User: The target is PhoU, a phosphate-specific transport system accessory protein from Actinomycetota, possibly just one domain of it.

Target sequence: MREVFQSELLEVQERLVDISRSVVTIIEKATEAFLTNNVSQADQALEISDANEDKALALDELVIKILARQSPVARDLRVLVSALRISASLERMGALACHLASIARYRFPGSAVPDSLRKTFEEMSALDIQLAKKLTEVLQNADVDLARAIQAEDERVDELHRSVFEVVLSDNWKENAMFTVDVTLASRYFERFADHVVEISSKVTYLTTGEWHETE

Starting minibinder sequence: MTLLEQGKAFMVDLLKSRKRNTDSKKLKELIDQIIAIVEEGESADEVIERILEFSAEVDKDPDVNDEVEDAVDILVAKVIGVFKQVRTLEKELQ

Predicted complex (target, then binder):
């Protein structure tokens, strides 16, 4: 009984890892589309995100079946509830990346990135990709130290997000209102993507710091 | 009609239209707060400052789901875009 249930929990973890790997691919393609006006990459990001939504639905159904069949004790219930919340956050990260891809598609053939913010958006893109990759490692290996490192790294994304507003609100910013909207939204989507990485890593840290595992 | 008054009229019309096009009670409440910020602002800078404060408070609100947050992010960005343009045009008239 417990060994069958542990096998089911391992399958849930494996599905979360698979979903997170798709999110890495989505953000990689979405940021390439955003930075380089590559509409083909934007379309691929959207397609992978649609497929990833199906994986998230299937995981939700698996968790619900486990809950109905196993009548888990409080610790195991928290793991399964956390898996549903992590799945929802991963799906949300995919949607945020697709919002970036959609800006690139909307602005094509023009650039979605003003020259004054190119380096800023390049760094935000690199950080979001790096954070997504680290999140996959956290989910796969339950690495508490890496989860804490992710939480410390979010400050740089927040700093870059604030610097976009400093540029947009400066007297030298002469772009029209529509481009100002697009730049403001893009910056917000990068920051929200990173926020979800931090939130998921915090949930993994809570589950794996020994309070839960050690009391079992 | 001043540039500030023109920006307010445009933005309030857009916000009221968005409010009519949602069934979300929570989003309607948040749109009303954005309308108040726009109407009450005495300058473009004040509107921008208050909308950024509003956005930060929405981030802390546990009753805001992702769909509502998406809509709010778009509206906040539009307020910033409109009133940044008002500020730019006002300085060009000086």
């Amino acid at each position: 009984m417990r060994e069958v249930f542990q096998s089911e929990l391992l399958e849930v973890q494996e599905r979360l890892v698979d979903i997170s790997r798709s999110v890495v691919t989505i953000i990689e393609k979405a940021t390439e589309a955003f930075l380089t006006n590559n509409v083909s990459q934007a379309d691929q990001a959207l397609e992978i995100s649609d497929a990833n939504e199906d994986k998230a639905l299937a995981l939700d159904e698996l968790v619900i079946k486990i809950l109905a069949r196993q009548s888990p004790v409080a610790r195991d219930l928290r793991v399964l509830v956390s898996a549903l919340r992590i799945s929802a956050s991963l799906e949300r990260m995919g949607a945020l990346a697709c919002h970036l891809a959609s800006i690139a598609r909307y602005r094509f053939p023009g650039s979605a990135v003003p020259d004054s913010l190119r380096k800023t958006f390049e760094e935000m893109s690199a950080l979001d990709i790096q954070l997504a990759k680290k999140l996959t490692e956290v989910l796969q290996n339950a690495d508490v130290d890496l989860a804490r490192a992710i939480q410390a790294e979010d400050e740089r994304v927040d700093e870059l997000h604030r610097s976009v507003f400093e540029v947009v609100l400066s007297d030298n910013w002469k772009e029209n209102a529509m481009f100002t909207v697009d730049v403001t939204l893009a910056s917000r989507y990068f920051e929200r993507f990173a926020d979800h990485v931090v939130e998921i890593s915090s949930k993994v840290t809570y589950l794996t710091t020994g309070e839960w595992h050690e009391t079992e | 009609m001043t540039l500030l008054e023109q920006g307010k009229a445009f933005m309030v019309d857009l916000l009221k239209s968005r409010k009519r096009n949602t069934d979300s009670k929570k989003l309607k409440e948040l749109i009303d707060q954005i309308i108040a910020i726009v109407e009450e602002g005495e300058s473009a800078d004040e509107v921008i400052e208050r909308i950024l404060e509003f956005s930060a408070e929405v981030d802390k609100d546990p009753d805001v789901n992702d769909e509502v947050e998406d809509a709010v992010d778009i509206l906040v960005a539009k307020v910033i875009g409109v009133f940044k343009q008002v500020r730019t045009l006002e300085k060009e008239l000086q």

Where is the site?

Model: It is mostly helical, with a hydrophobic patch around the target's Phe165, Leu169, Val181 and Leu185, a basic cluster of Arg92, Arg188 and Arg192, and a loop bearing Trp173. The binder meets it with helices 3 and 4. All structures and binding changes here are computed, not measured.

User: What do Glu69→Trp, Ala77→Met and Lys78→Gln in the binder do to complex formation?

Model: It is predicted to be strongly disfavoured, with no reliable pose. On helix 4, Glu69 forms salt bridges with the target's Arg188 and Arg192, Ala77 nestles against its Val181, Thr184 and Leu185, and Lys78 touches its Val181. Tryptophan gives up the charge and methionine may crowd the patch, but the effects cannot be separated.

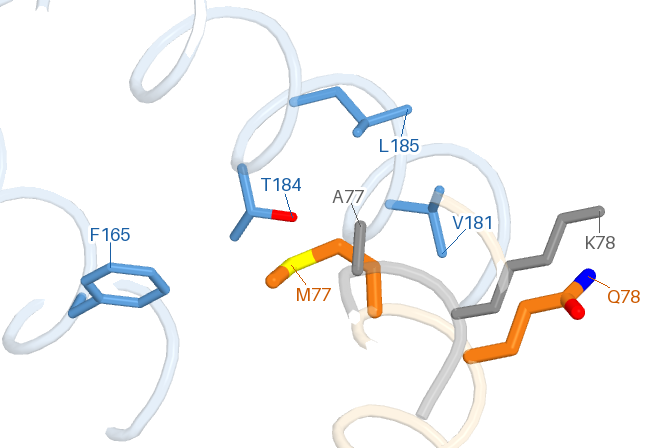
Ala77→Met and Lys78→Gln near the target's Val181, Thr184 and Leu185, with old side chains gray, new ones orange and target residues blue. The close-ups each come from a single predicted structure, whose polar contacts are dashed; some don't hold up in repeat predictions, and the text doesn't count them.

User: Would ordering Leu52→Ala, Ala77→Asp and Gly81→Ile give me a better binder?

Model: No, a much worse one is predicted, with no dependable placement. Leu52 on helix 3 rests against the target's Phe165, and Gly81 on helix 4 grazes its Ala177, Thr180 and Val181. Shortened packing at 52, a buried charge at 77 or bulk at 81 could each be responsible.

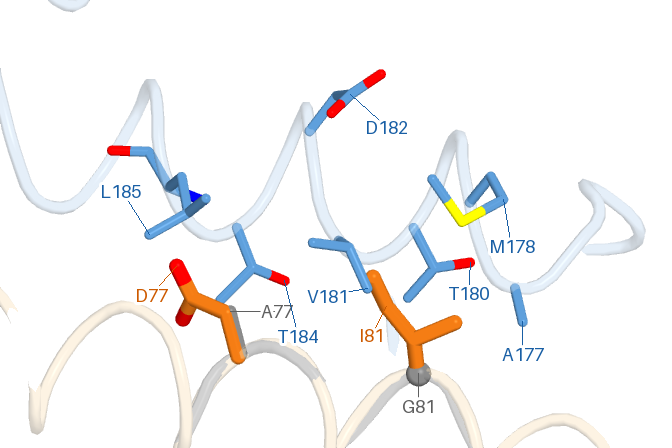
Ala77→Asp and Gly81→Ile on the working design's pose, near the target's Ala177, Val181 and Leu185.

User: Do Asp59→Glu, Ile74→Met and Ala77→Gly make a better binder?

Model: No, a far worse one in the model, without a credible pose. Asp59 on helix 3 pairs with the target's Arg188 but lies near its Glu191, while Ile74 on helix 4 packs against its Leu185. Both replacements change reach, and glycine removes a packing methyl and may loosen the helix. No single cause is isolated.

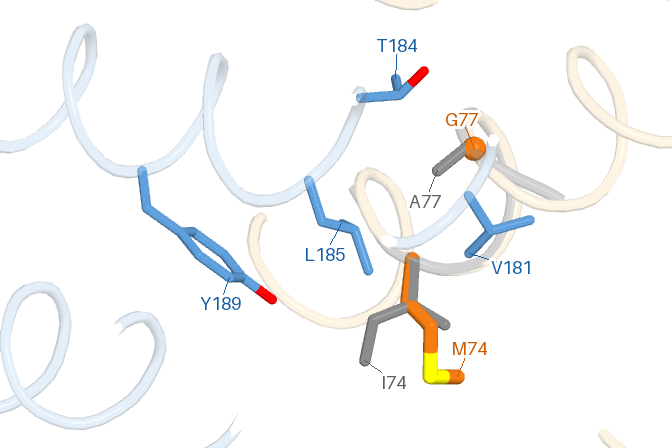
Ala77→Gly and Ile74→Met on the working design's pose, near the target's Val181, Leu185 and Tyr189.

User: Is the candidate with Ile80→Val, Val82→Leu and Thr88→Val likely to gain or lose affinity?

Model: It is predicted to lose a great deal, and its pose is unresolved. All three sit on helix 4. Ile80 packs against the target's Phe165, whereas Val82 only skims its Ala177, and Thr88 its Trp173 and Lys174. Trimming Ile80 may leave a gap, though the other substitutions could contribute.

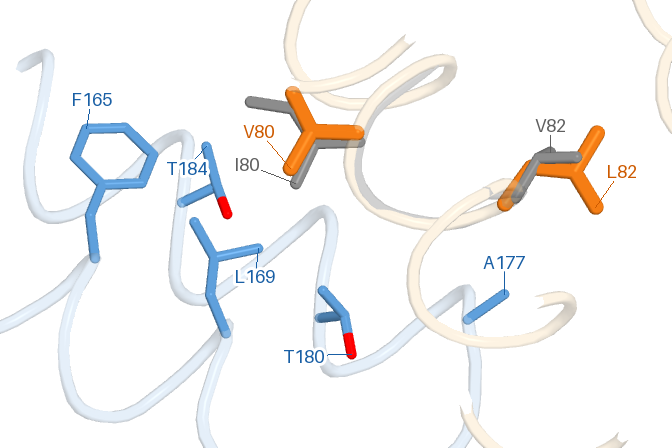
Ile80→Val and Val82→Leu on the working design's pose, near the target's Phe165 and Ala177.

User: Tell me whether Gln85→Arg improves affinity.

Model: No, predicted affinity drops sharply, and no trustworthy pose emerges. Gln85 on helix 4 hydrogen-bonds to the backbone of the target's Ala177. Arginine can donate hydrogen bonds too, so its length or charge may be the difficulty.

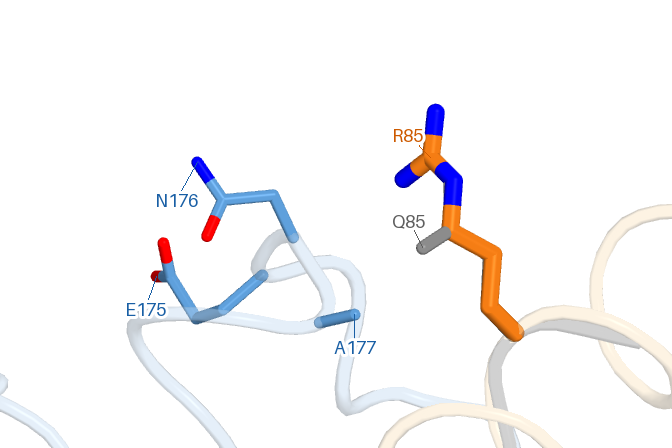
Gln85→Arg on the working design's pose, near the target's Glu175, Asn176 and Ala177.

User: Predict the effect of Lys84→Tyr on complex formation.

Model: Complex formation is predicted to be heavily disfavoured. Lys84 on helix 4 lies against the target's Leu169 and Trp173 and hydrogen-bonds to the backbone of Ser170 and Trp173. Tyrosine instead bonds to the backbone from Trp173 to Glu175 and packs against Trp173 and Thr180. The binder's Ile74 and Lys78 lose their packing, suggesting that the ring shifts the helix off the hydrophobic patch.

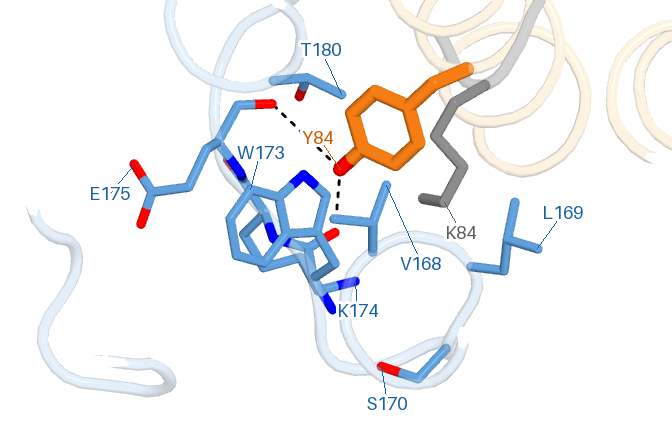
Lys84→Tyr near the target's Leu169, Ser170, Trp173 and Thr180.

User: Would ordering Asp66→Glu get me a better binder?

Model: No, the prediction is a far worse binder with no settled pose. Asp66 on helix 4 sits against the target's Arg92. The charge is unchanged, so the extra methylene may position the carboxylate poorly.

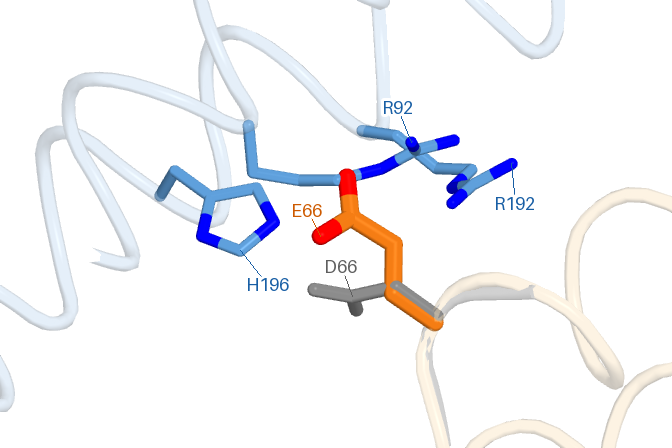
Asp66→Glu on the working design's pose, near the target's Arg92, Arg192 and His196.

User: Does Lys91→His make this a better binder?

Model: Yes, it is predicted to. Lys91, late in helix 4, forms a salt bridge with the target's Asp171, which histidine only brushes. Elsewhere, the binder's Ser55 gains a hydrogen bond to the target's Arg188, and Asp59 and Asp66 gain salt bridges to Arg192 and Arg92 respectively. The binder's Glu69 loses its bridge to Arg188, Asp70 its bridge to Arg192, and Asp73 its packing against Arg188. This rearrangement may underlie the gain, though the local contact does not explain it. This candidate becomes the working design.

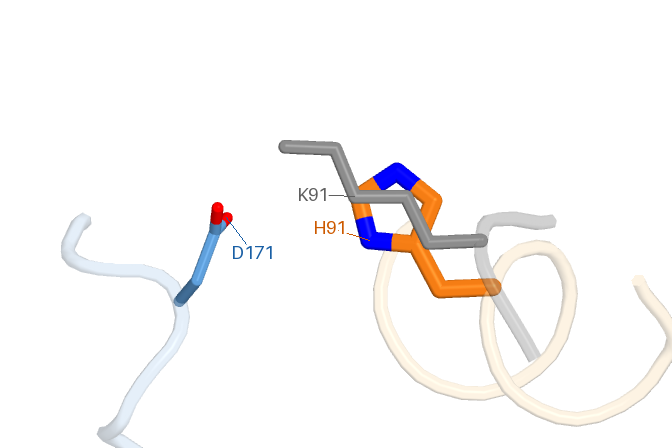
Lys91→His beside the target's Asp171.

User: Is Ser55→Glu likely to gain or lose affinity?

Model: A large loss is predicted, leaving no convincing pose. Ser55 on helix 3 hydrogen-bonds to the target's Arg188. Glutamate looks complementary, but may be too long, or too close to the binder's Asp59 and Asp73, which already engage that arginine.

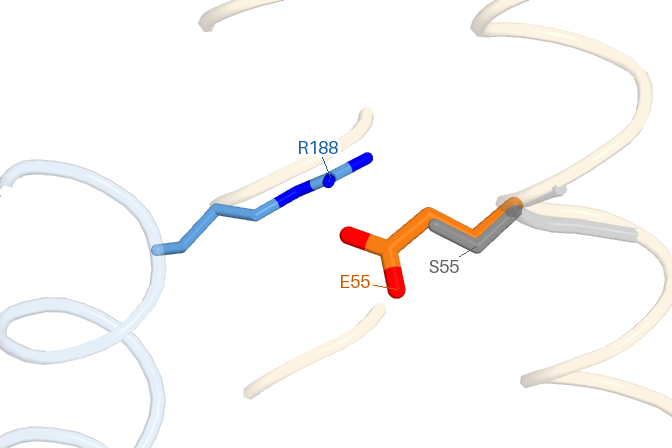
Ser55→Glu on the working design's pose, beside the target's Arg188.

User: Do Asp45→Ser, Asp66→Asn and Lys78→His improve affinity?

Model: Yes, predicted affinity improves. Position 45 on helix 3 has no lasting target contact either way. Asn66 stays packed against the target's Arg92, trading a salt bridge for a hydrogen bond, and His78 keeps the contact with its Val181. Given the glutamate result, length may matter more than charge at 66, but no substitution can take sole credit. All three enter the working design.

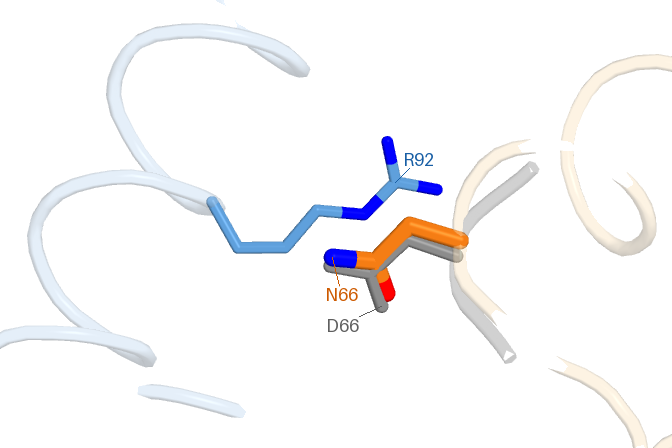
Asp66→Asn beside the target's Arg92.

User: What does Gly81→Ala do to complex formation?

Model: It is predicted to leave it about the same. Where glycine makes only glancing contact, alanine packs against the target's Ala177 and Thr180, but the binder's Gln85 loses its hydrogen bond to Ala177. The two effects may cancel. The working design keeps glycine.

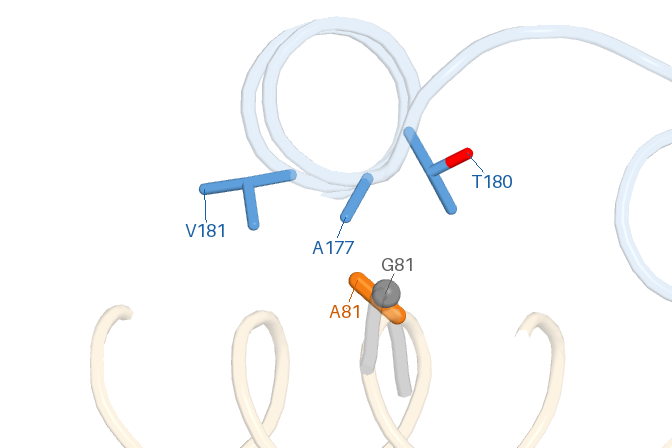
Gly81→Ala near the target's Ala177, Thr180 and Val181.

User: Would ordering Ala77→Glu, Val82→Ile and Gln85→Ser give me a better binder?

Model: No, a much worse one is expected, and it cannot be placed with confidence. Glutamate would push a charge against the target's Val181 and Leu185, isoleucine adds bulk near its Ala177, and serine may not reach that residue's backbone. Every candidate altering Ala77 so far fares badly, although each carries other substitutions.

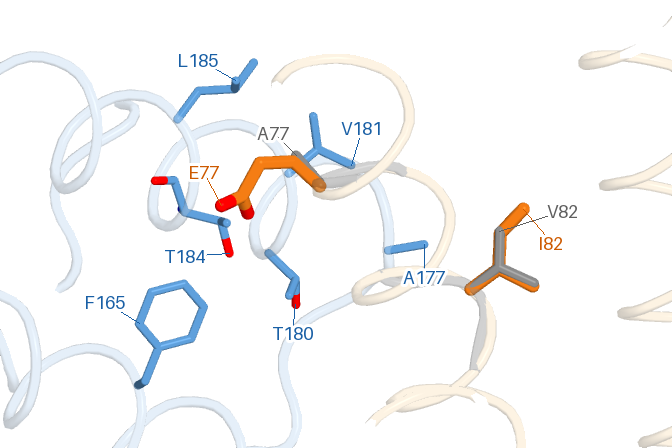
Ala77→Glu and Val82→Ile on the working design's pose, near the target's Ala177, Val181 and Leu185.

User: Does Gly81→Pro make a better binder?

Model: No, a far worse one is predicted. Like alanine, proline packs against the target's Ala177 and Thr180 and costs the binder's Gln85 its hydrogen bond. The binder's Lys84 also picks up the target's Val168, while Asp59 nears the target's like-charged Glu191. Since alanine is tolerated, proline probably strains helix 4, having no backbone NH to donate.

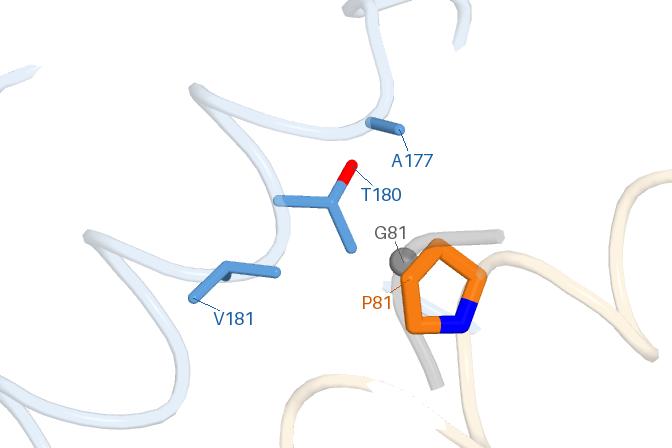
Gly81→Pro near the target's Ala177, Thr180 and Val181.

User: Is Asp70→Pro likely to gain or lose affinity?

Model: It is predicted to lose heavily. Asp70 on helix 4 forms a salt bridge with the target's Arg92 and both hydrogen-bonds to and leans on its His99. Proline keeps only a faint touch on Arg92, and may also distort the helix.

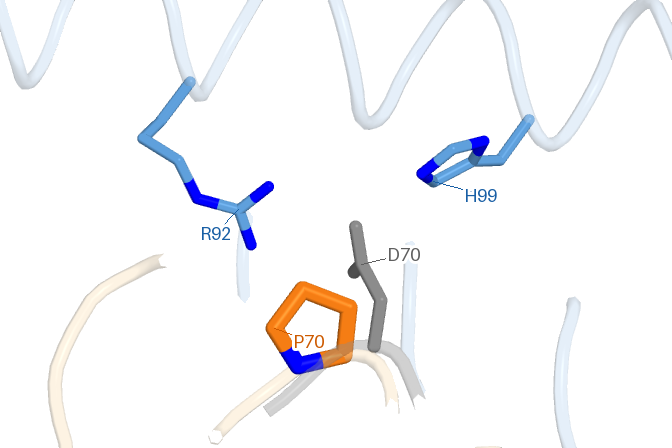
Asp70→Pro near the target's Arg92 and His99.

User: Tell me whether Asp63→Gly improves affinity.

Model: No, predicted affinity is roughly steady. Position 63 is in the loop between helices 3 and 4, and neither residue makes a stable target contact, which probably explains the indifference. The working design keeps aspartate.

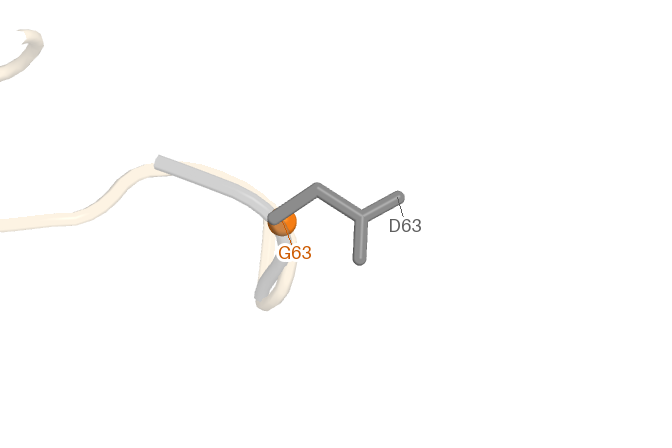
Asp63→Gly, with no target residue close enough to be drawn.

User: Which design is best overall, and what does this target want?

Model: The best carries Asp45→Ser, Asp66→Asn, Lys78→His and Lys91→His. It is predicted to bind far better than the start, with a confidently modelled interface.

Final sequence: MTLLEQGKAFMVDLLKSRKRNTDSKKLKELIDQIIAIVEEGESASEVIERILEFSAEVDKDPDVNNEVEDAVDILVAHVIGVFKQVRTLEHELQ

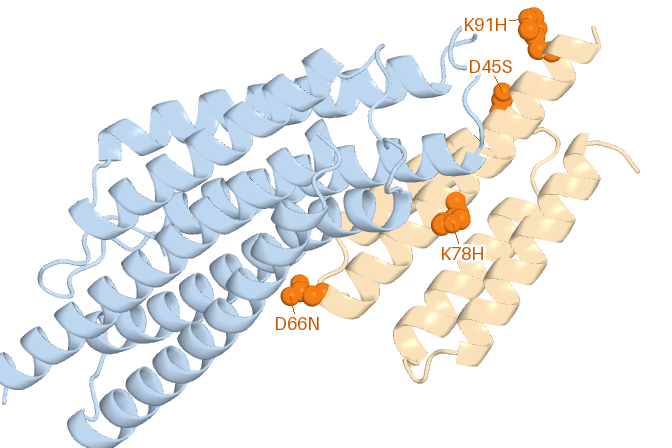
The whole final complex, with the target pale blue, the binder pale orange and side chains that differ from the start as orange spheres.

The predictions favour covering the target's hydrophobic patch with the binder's aliphatic Ile48, Leu52, Ile74 and Ile80, with His78 alongside, a small Ala77, and glycine or alanine at 81. The evidence for most of these comes from contacts and combined substitutions.

Facing the target's arginines and His99, they favour the binder's acidic Asp59, Glu69, Asp70 and Asp73, with short polar side chains at Ser55 and Asn66. Around the target's loop, the binder's Lys84, Gln85 and Arg87 supply hydrogen bonds to backbone, and histidine is preferred to lysine at 91.

They disfavour glutamate at binder positions 55 and 66, tyrosine at 84, arginine at 85, proline at 70 or 81, and probably bulk or charge at 77.